Client: The target is a DUF2158 domain-containing protein from Dyadobacter sp. CECT 9275: MKVPNTFPRNYSNPEWCPIQIYRKGDTIVLKLNKYHVPLSPGAGNAMESEDHPILGKVILHFHPIANVVFVSLFGEVIRFNEDTCLN

The starting antibody Fv, numbered sequentially along each chain, is: VH: QVQLQQSGAELAKPGASVNLSCKASGYTFTNYDIHWVKQRPGQGLEWIGYIWPLFDYTSYNQQFKDKATLTADKSSSTAYMQLSRLTYEDSSVYYCARSDIESDEKDNAMDVWGTGTTVTVSS VL: DVLMTQIPLSLPVSLGDQASISCRSSQNLDDDDGYSSLEWYLQKPGQSPKLLIYKVSNRFSGVPDRFSGSGSGTDFTLKISRVEAEDLGVYYCFQTLRDKLTFGSGTKLEIK

Co-folded model of the target and the binder:
């Protein structure tokens, strides 16, 4: 599994709240709105959460060279594009 | 055995379109990107684009953005490239190749290639 | 976009010679957030390209140890310590800087 080296990283989608992915110690955390969701390695290039009380199980998929991530949330798979100007 | 089996030679007229296929076998299709590469007779390699079949994400060389369309069918483990509005400059061999997106050890390298499909555009 | 320049375009050798092929990028590949890669491919006459080196210096499975890659930043080198007949063909560098993927122009390794 391959994840970015530099954090935080910001991603957006026109129909969803933006997300931030950041490192807290050795843990990768996804920020969506006011929620901060710790992630651990899953299958393939995925990072996944425990069941979050509000968001449920969140799955984050990285690509090794793309400027995008895919997030599974509320039974949907959502593409988020990296905000290159803010990094 | 890991294989990328490419479709047979194509003969087309200027202005037409062709569809090339690249059938993968021997590995988990969604764990790899499929790249497409052009080579004109006697010339070097030109990267066209790749597709990430898991999410149908595509990335293109700017030169090919209006020429090539990449798709994939996960159920048949097959990647496709449509070449549109063909000209004589599109006469080439077209390769597909896979790159690993899951392993930490072999980042993005195109480790298995198809044998190529020759496209000939003539009147 | 990233331009990849290879030197020389043609490299005549005698069997047993050492060969050295250079690849230069128009952008610093070290500045990428761990996503970039520099690779070397060989295309023998009448064949598909084959992977030789990935991540600058790692030999792919089955590649003889007479092949070695090195470099950083914008300058990269492939060396062949003792050229054999099976090494003849065209060598390409390839880079993957954040969705900006580019082959080098190619270097033909051929007999003098």

Consultant: Every structure and binding effect discussed here is predicted, and none is measured.

Client: The first round pairs heavy-chain Asp33→Tyr with heavy-chain Phe55→Leu. What happens?

Consultant: Asp33 hydrogen-bonds to target His63, and Phe55 rests against target His61, Phe70 and Val77. Predicted affinity falls sharply, and no reliable pose emerges. A lost hydrogen bond or reduced hydrophobic cover could be responsible.

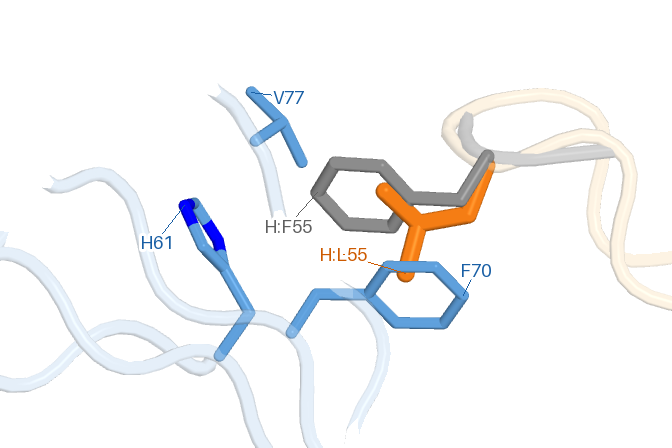
Heavy-chain Phe55→Leu is overlaid on the earlier pose, with the old side chain gray, the new orange, and target His61, Phe70 and Val77 blue. Throughout, dashed lines are the polar contacts of just the one model drawn; the description keeps to bonds found in a majority of the models.

Client: What about heavy-chain Tyr50→Asp with light-chain Tyr35→Ser?

Consultant: Tyr50 contacts target His63 and Ile65, while Tyr35 covers target Pro4, Pro64 and Ile65. The variant comes out far behind in the prediction. Its placement is uncertain, but small polar groups probably cover this largely nonpolar patch poorly.

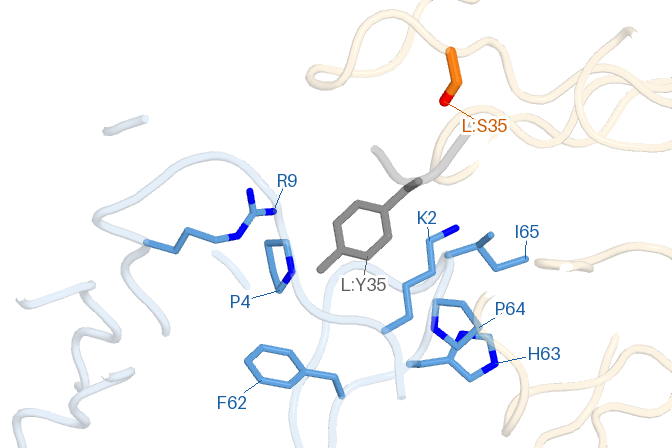
Light-chain Tyr35→Ser is overlaid on the earlier pose near target Pro4, Pro64 and Ile65.

Client: And heavy-chain Tyr57→Arg with heavy-chain Asp107→Glu?

Consultant: Tyr57 lies across target Ala66, Val68, Phe70 and Arg79, and Asp107 forms a salt bridge with target Lys2. The modelled interface deteriorates badly, leaving no dependable pose. Arginine may be repelled by Arg79, though neither swap is tested alone.

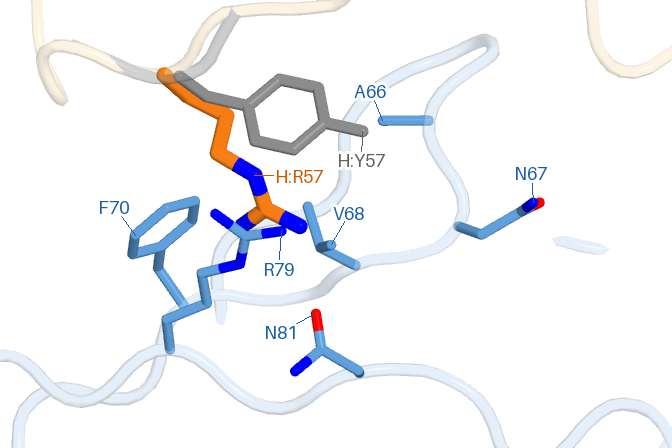
Heavy-chain Tyr57→Arg is overlaid on the earlier pose near target Val68, Phe70 and Arg79.

Client: How do light-chain Arg98→Ile and Asp99→Tyr fare?

Consultant: Arg98 hydrogen-bonds to target Asn67 and pairs with target Glu82, but sits near the target's positive Arg9. Asp99 touches target Ala66 and shares a backbone hydrogen bond with target Ile65. Predicted affinity is lower. Without a trustworthy pose, disruption of this loop's polar contacts is only a guess.

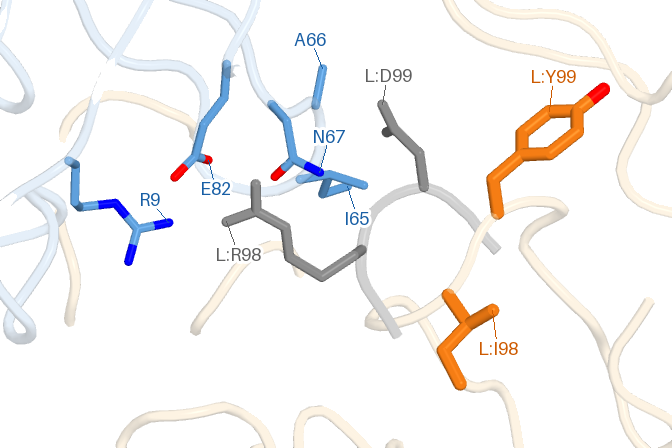
Light-chain Arg98→Ile and Asp99→Tyr appear with target Ile65, Asn67 and Glu82.

Client: Suppose heavy-chain Asp33→Glu accompanies light-chain Asp33→Ala?

Consultant: The heavy-chain aspartate bonds to target His63; the light-chain one hydrogen-bonds to target Thr6 and pairs with target Arg9. This is a much poorer predicted binder, with no settled placement. Alanine cannot make those side-chain bonds, and glutamate may be too long.

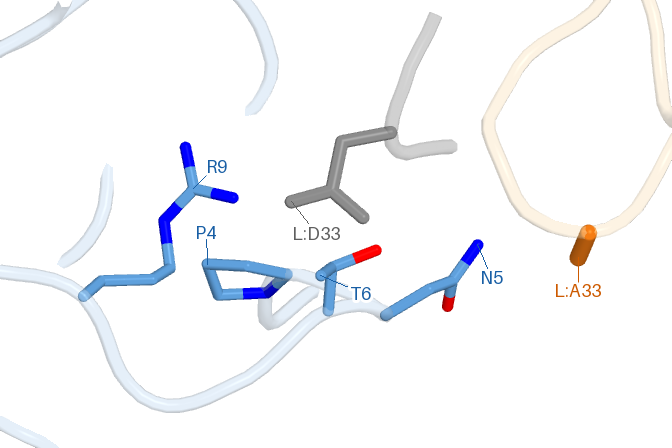
Light-chain Asp33→Ala is overlaid on the earlier pose near target Thr6 and Arg9.

Client: What do light-chain Arg98→Gln and Asp99→Trp do?

Consultant: The original pair engages target Ile65 through Asn67, plus Glu82. Predicted affinity falls steeply, and the pose is unresolved. Both aromatic replacements at 99 accompany losses, so bulk may disturb the backbone bond to Ile65, although 98 changes each time too.

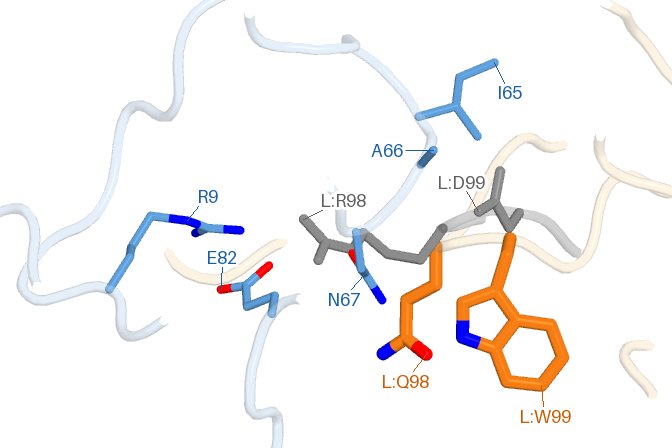
Light-chain Arg98→Gln and Asp99→Trp appear with target Ile65, Ala66, Asn67 and Glu82.

Client: What about heavy-chain Phe55→Ser and Asp107→Gln?

Consultant: Phe55 covers target His61, Phe70 and Val77, and Asp107 pairs with target Lys2. The modelled interface deteriorates greatly. No contacts can be assigned reliably, but removing both a ring and a charge plausibly weakens two separate holds.

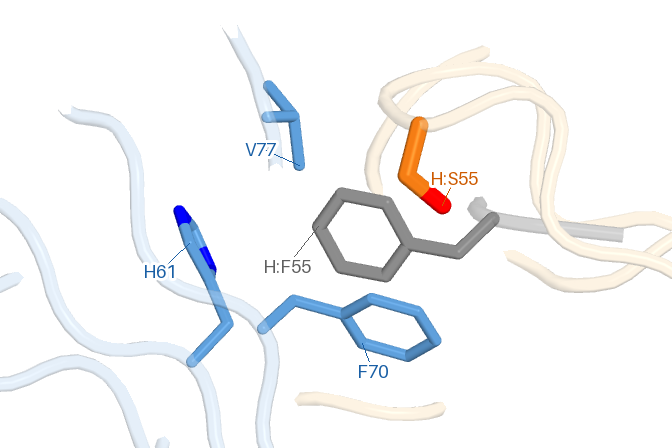
Heavy-chain Phe55→Ser is shown beside target His61, Phe70 and Val77.

Client: And heavy-chain Phe55→Lys with light-chain Asp33→Tyr?

Consultant: Phe55 sits on that same patch, while Asp33 holds target Thr6 and Arg9. Predicted affinity is far lower, with no credible pose. Lysine probably suits the hydrophobic surface poorly, and tyrosine offers Arg9 no countercharge. The start remains the best design so far.

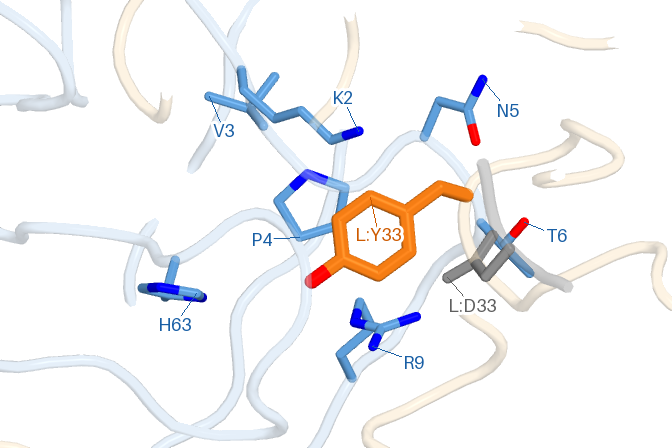
Light-chain Asp33→Tyr is shown beside target Asn5, Thr6 and Arg9.

Client: How about heavy-chain Glu102→Gly with light-chain Arg98→Lys?

Consultant: Glu102 leans on target Gly44, and Arg98 bonds to target Asn67 and Glu82. Predicted affinity rises, and both swaps carry forward. Gly102 only grazes target Lys2 and Asn45, while Lys98 loses both bonds and stays near target Arg9. These contacts don't explain the gain; perhaps glycine lets the heavy-chain loop settle differently.

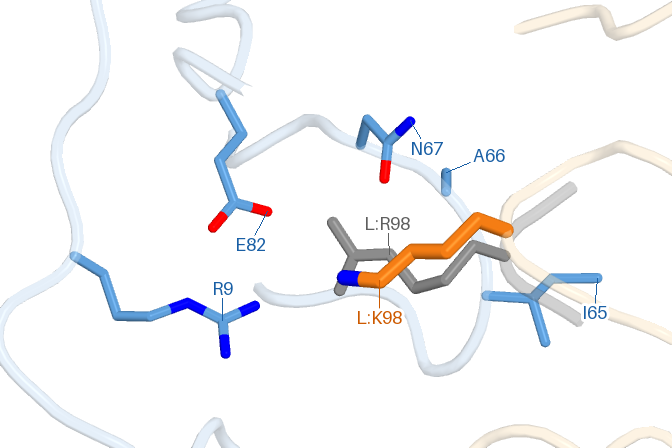
Light-chain Arg98→Lys appears with target Arg9, Asn67 and Glu82.

Client: From there, what do heavy-chain Tyr57→Pro and light-chain Asp33→Arg do?

Consultant: Tyr57 covers the surface around target Val68 and Phe70. Asp33 now bonds to the target's Asn5 backbone as well as Thr6 and Arg9. The variant lands far behind in the prediction and cannot be placed reliably. Proline removes aromatic packing, and arginine probably repels Arg9.

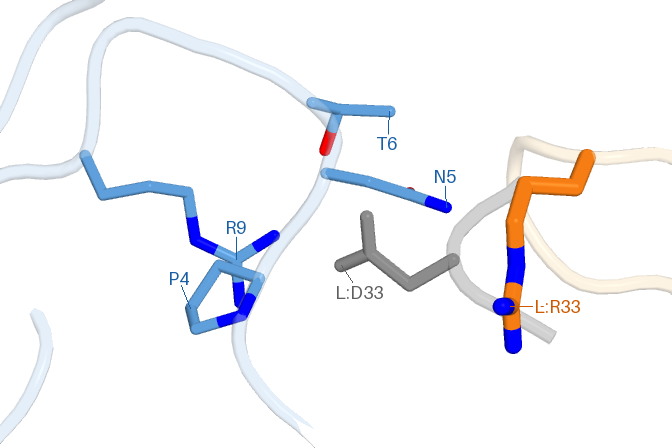
Light-chain Asp33→Arg is overlaid on the earlier pose near target Asn5, Thr6 and Arg9.

Client: And light-chain Lys55→Gln with light-chain Lys98→Val?

Consultant: Lys55 has no consistent target contact, and Lys98 merely sits near target Arg9. This is a poorer predicted binder. Neither new residue engages the target steadily. Light-chain Asp99 loses target Ala66, and light-chain Asp33 trades its hydrogen bond to target Asn5 for packing. These indirect shifts may outweigh any relief from repulsion.

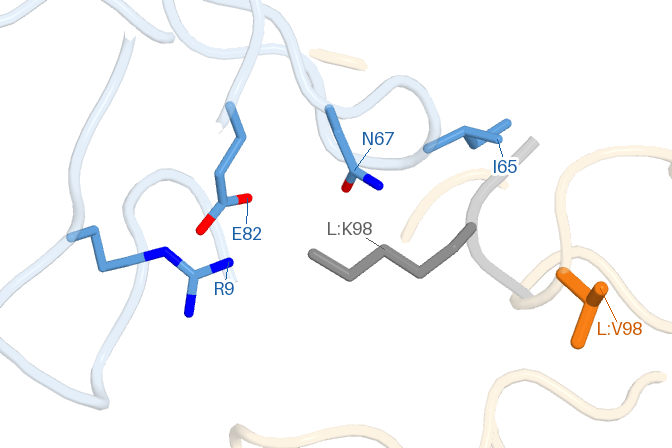
Light-chain Lys98→Val appears with target Arg9, Ile65, Asn67 and Glu82.

Client: What follows from heavy-chain Phe55→His and Asp107→Tyr?

Consultant: Phe55 spans target His61, Phe70 and Val77, and Asp107 now simply rests against target Lys2. Predicted affinity falls. His55 keeps only Phe70, and Tyr107 just brushes Lys2. Although heavy-chain Leu54 picks up His61, the smaller, more polar ring seems an incomplete substitute for phenylalanine.

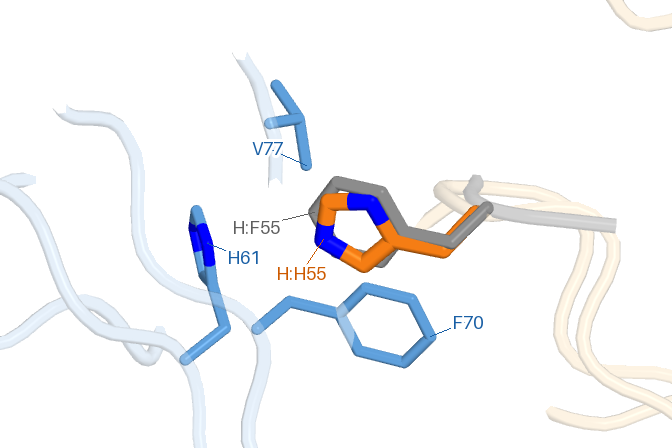
Heavy-chain Phe55→His is shown beside target His61, Phe70 and Val77.

Client: What about heavy-chain Ile101→Val with light-chain Asp30→Leu?

Consultant: Ile101 touches target His63 and Pro64, and its backbone bonds to target Asn45; Asp30 has no lasting contact. The modelled interface improves, so both swaps stay. Val101 keeps the packing but loses the Asn45 bond. Target Lys2 gains a salt bridge from heavy-chain Asp100 and a backbone hydrogen bond from heavy-chain Ser103. A loop adjustment may explain the gain, but neither swap can take sole credit.

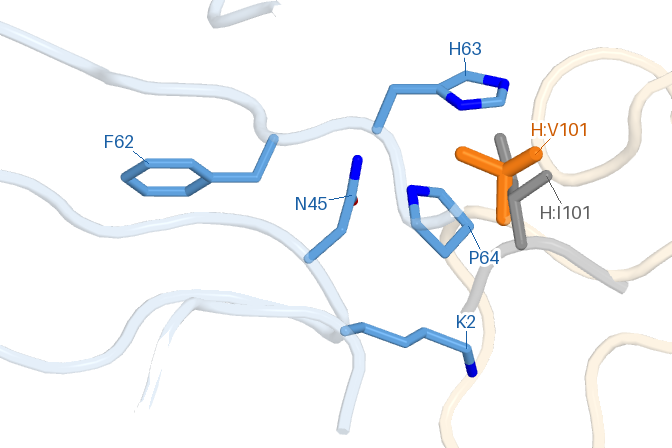
Heavy-chain Ile101→Val appears with target Lys2, Asn45, His63 and Pro64.

Client: How do heavy-chain Lys106→Gly and Asn108→Tyr fare?

Consultant: Lys106 makes no steady contact, and Asn108 by now only skims target Pro64. This round comes out ahead in the prediction and becomes the best design so far. The Gly106 backbone hydrogen-bonds to target Lys2, and Tyr108 spreads over target His63, Pro64 and Ile65. Flexibility and broader packing may both contribute.

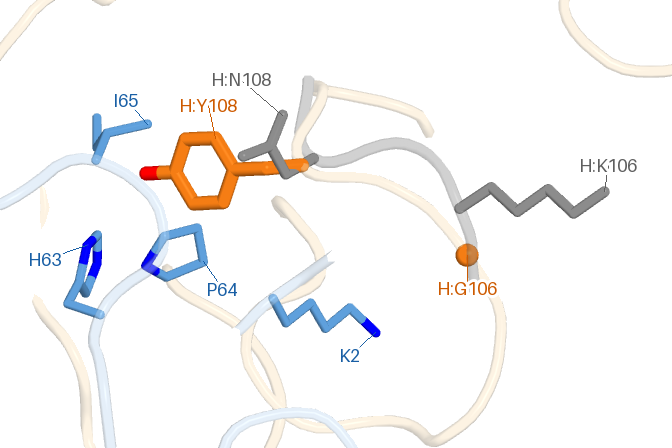
Heavy-chain Lys106→Gly and Asn108→Tyr appear with target Lys2, His63, Pro64 and Ile65.

Client: And heavy-chain Gly102→Ile with heavy-chain Asp107→Tyr?

Consultant: Gly102 lightly touches target Lys2 and Ala43 through Asn45, while Asp107 no longer has a steady partner. Predicted affinity is much lower. Ile102 meets target Gly44 and Tyr107 grazes Lys2, but Lys2 loses its packing with heavy-chain Asp100 and its bond to the heavy-chain Ser103 backbone. Added bulk probably distorts the loop.

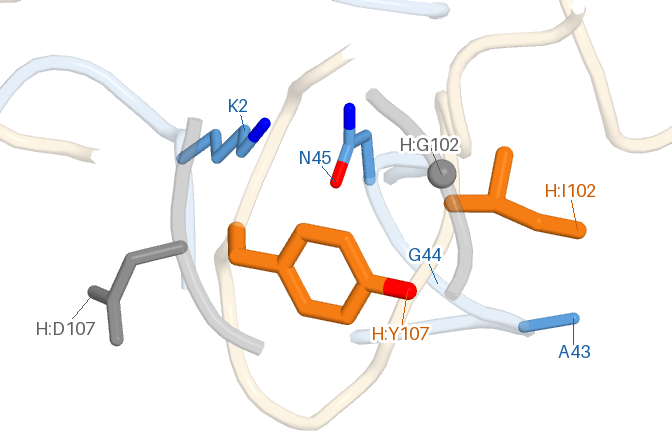
Heavy-chain Gly102→Ile and Asp107→Tyr appear with target Lys2, Ala43, Gly44 and Asn45.

Client: Which design is best overall?

Consultant: It combines heavy-chain Ile101→Val, Glu102→Gly, Lys106→Gly and Asn108→Tyr with light-chain Asp30→Leu and Arg98→Lys. It is a far better predicted binder than the start, with a confidently modelled interface: VH: QVQLQQSGAELAKPGASVNLSCKASGYTFTNYDIHWVKQRPGQGLEWIGYIWPLFDYTSYNQQFKDKATLTADKSSSTAYMQLSRLTYEDSSVYYCARSDVGSDEGDYAMDVWGTGTTVTVSS VL: DVLMTQIPLSLPVSLGDQASISCRSSQNLLDDDGYSSLEWYLQKPGQSPKLLIYKVSNRFSGVPDRFSGSGSGTDFTLKISRVEAEDLGVYYCFQTLKDKLTFGSGTKLEIK

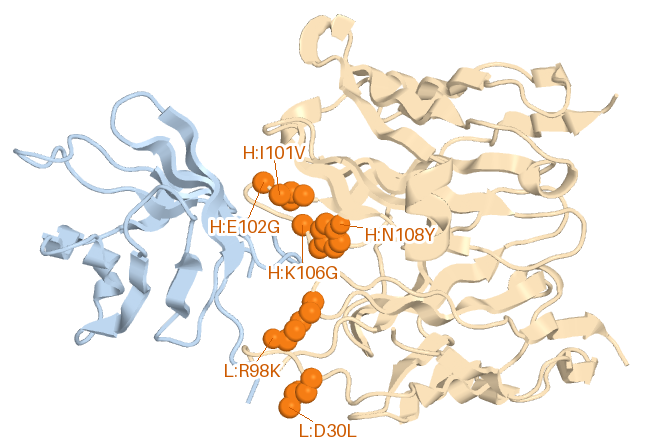
The final complex shows the target pale blue, the binder pale orange and the changed side chains as orange spheres.

Client: So what does this target want from a binder?

Consultant: Because the swaps come in pairs, each position's preference is an inference. The predictions favor aromatic cover from heavy-chain Trp52, Phe55 and Tyr57 around target Phe70. Along target His63 to Ile65, they favor packing from heavy-chain Tyr50, Val101 and Tyr108 and light-chain Leu101, plus the backbone bond from light-chain Asp99.

They also favor short acidic side chains: heavy-chain Asp33 for target His63, light-chain Asp33 for target Thr6 and Arg9, and heavy-chain Asp100 for target Lys2. Glycines at heavy-chain 102 and 106 may help that loop's backbone gather around Lys2.

They disfavor replacing heavy-chain Tyr50, Phe55 or Tyr57, changing either Asp33, and adding large hydrophobic groups at heavy-chain 102 and 107 or light-chain 99.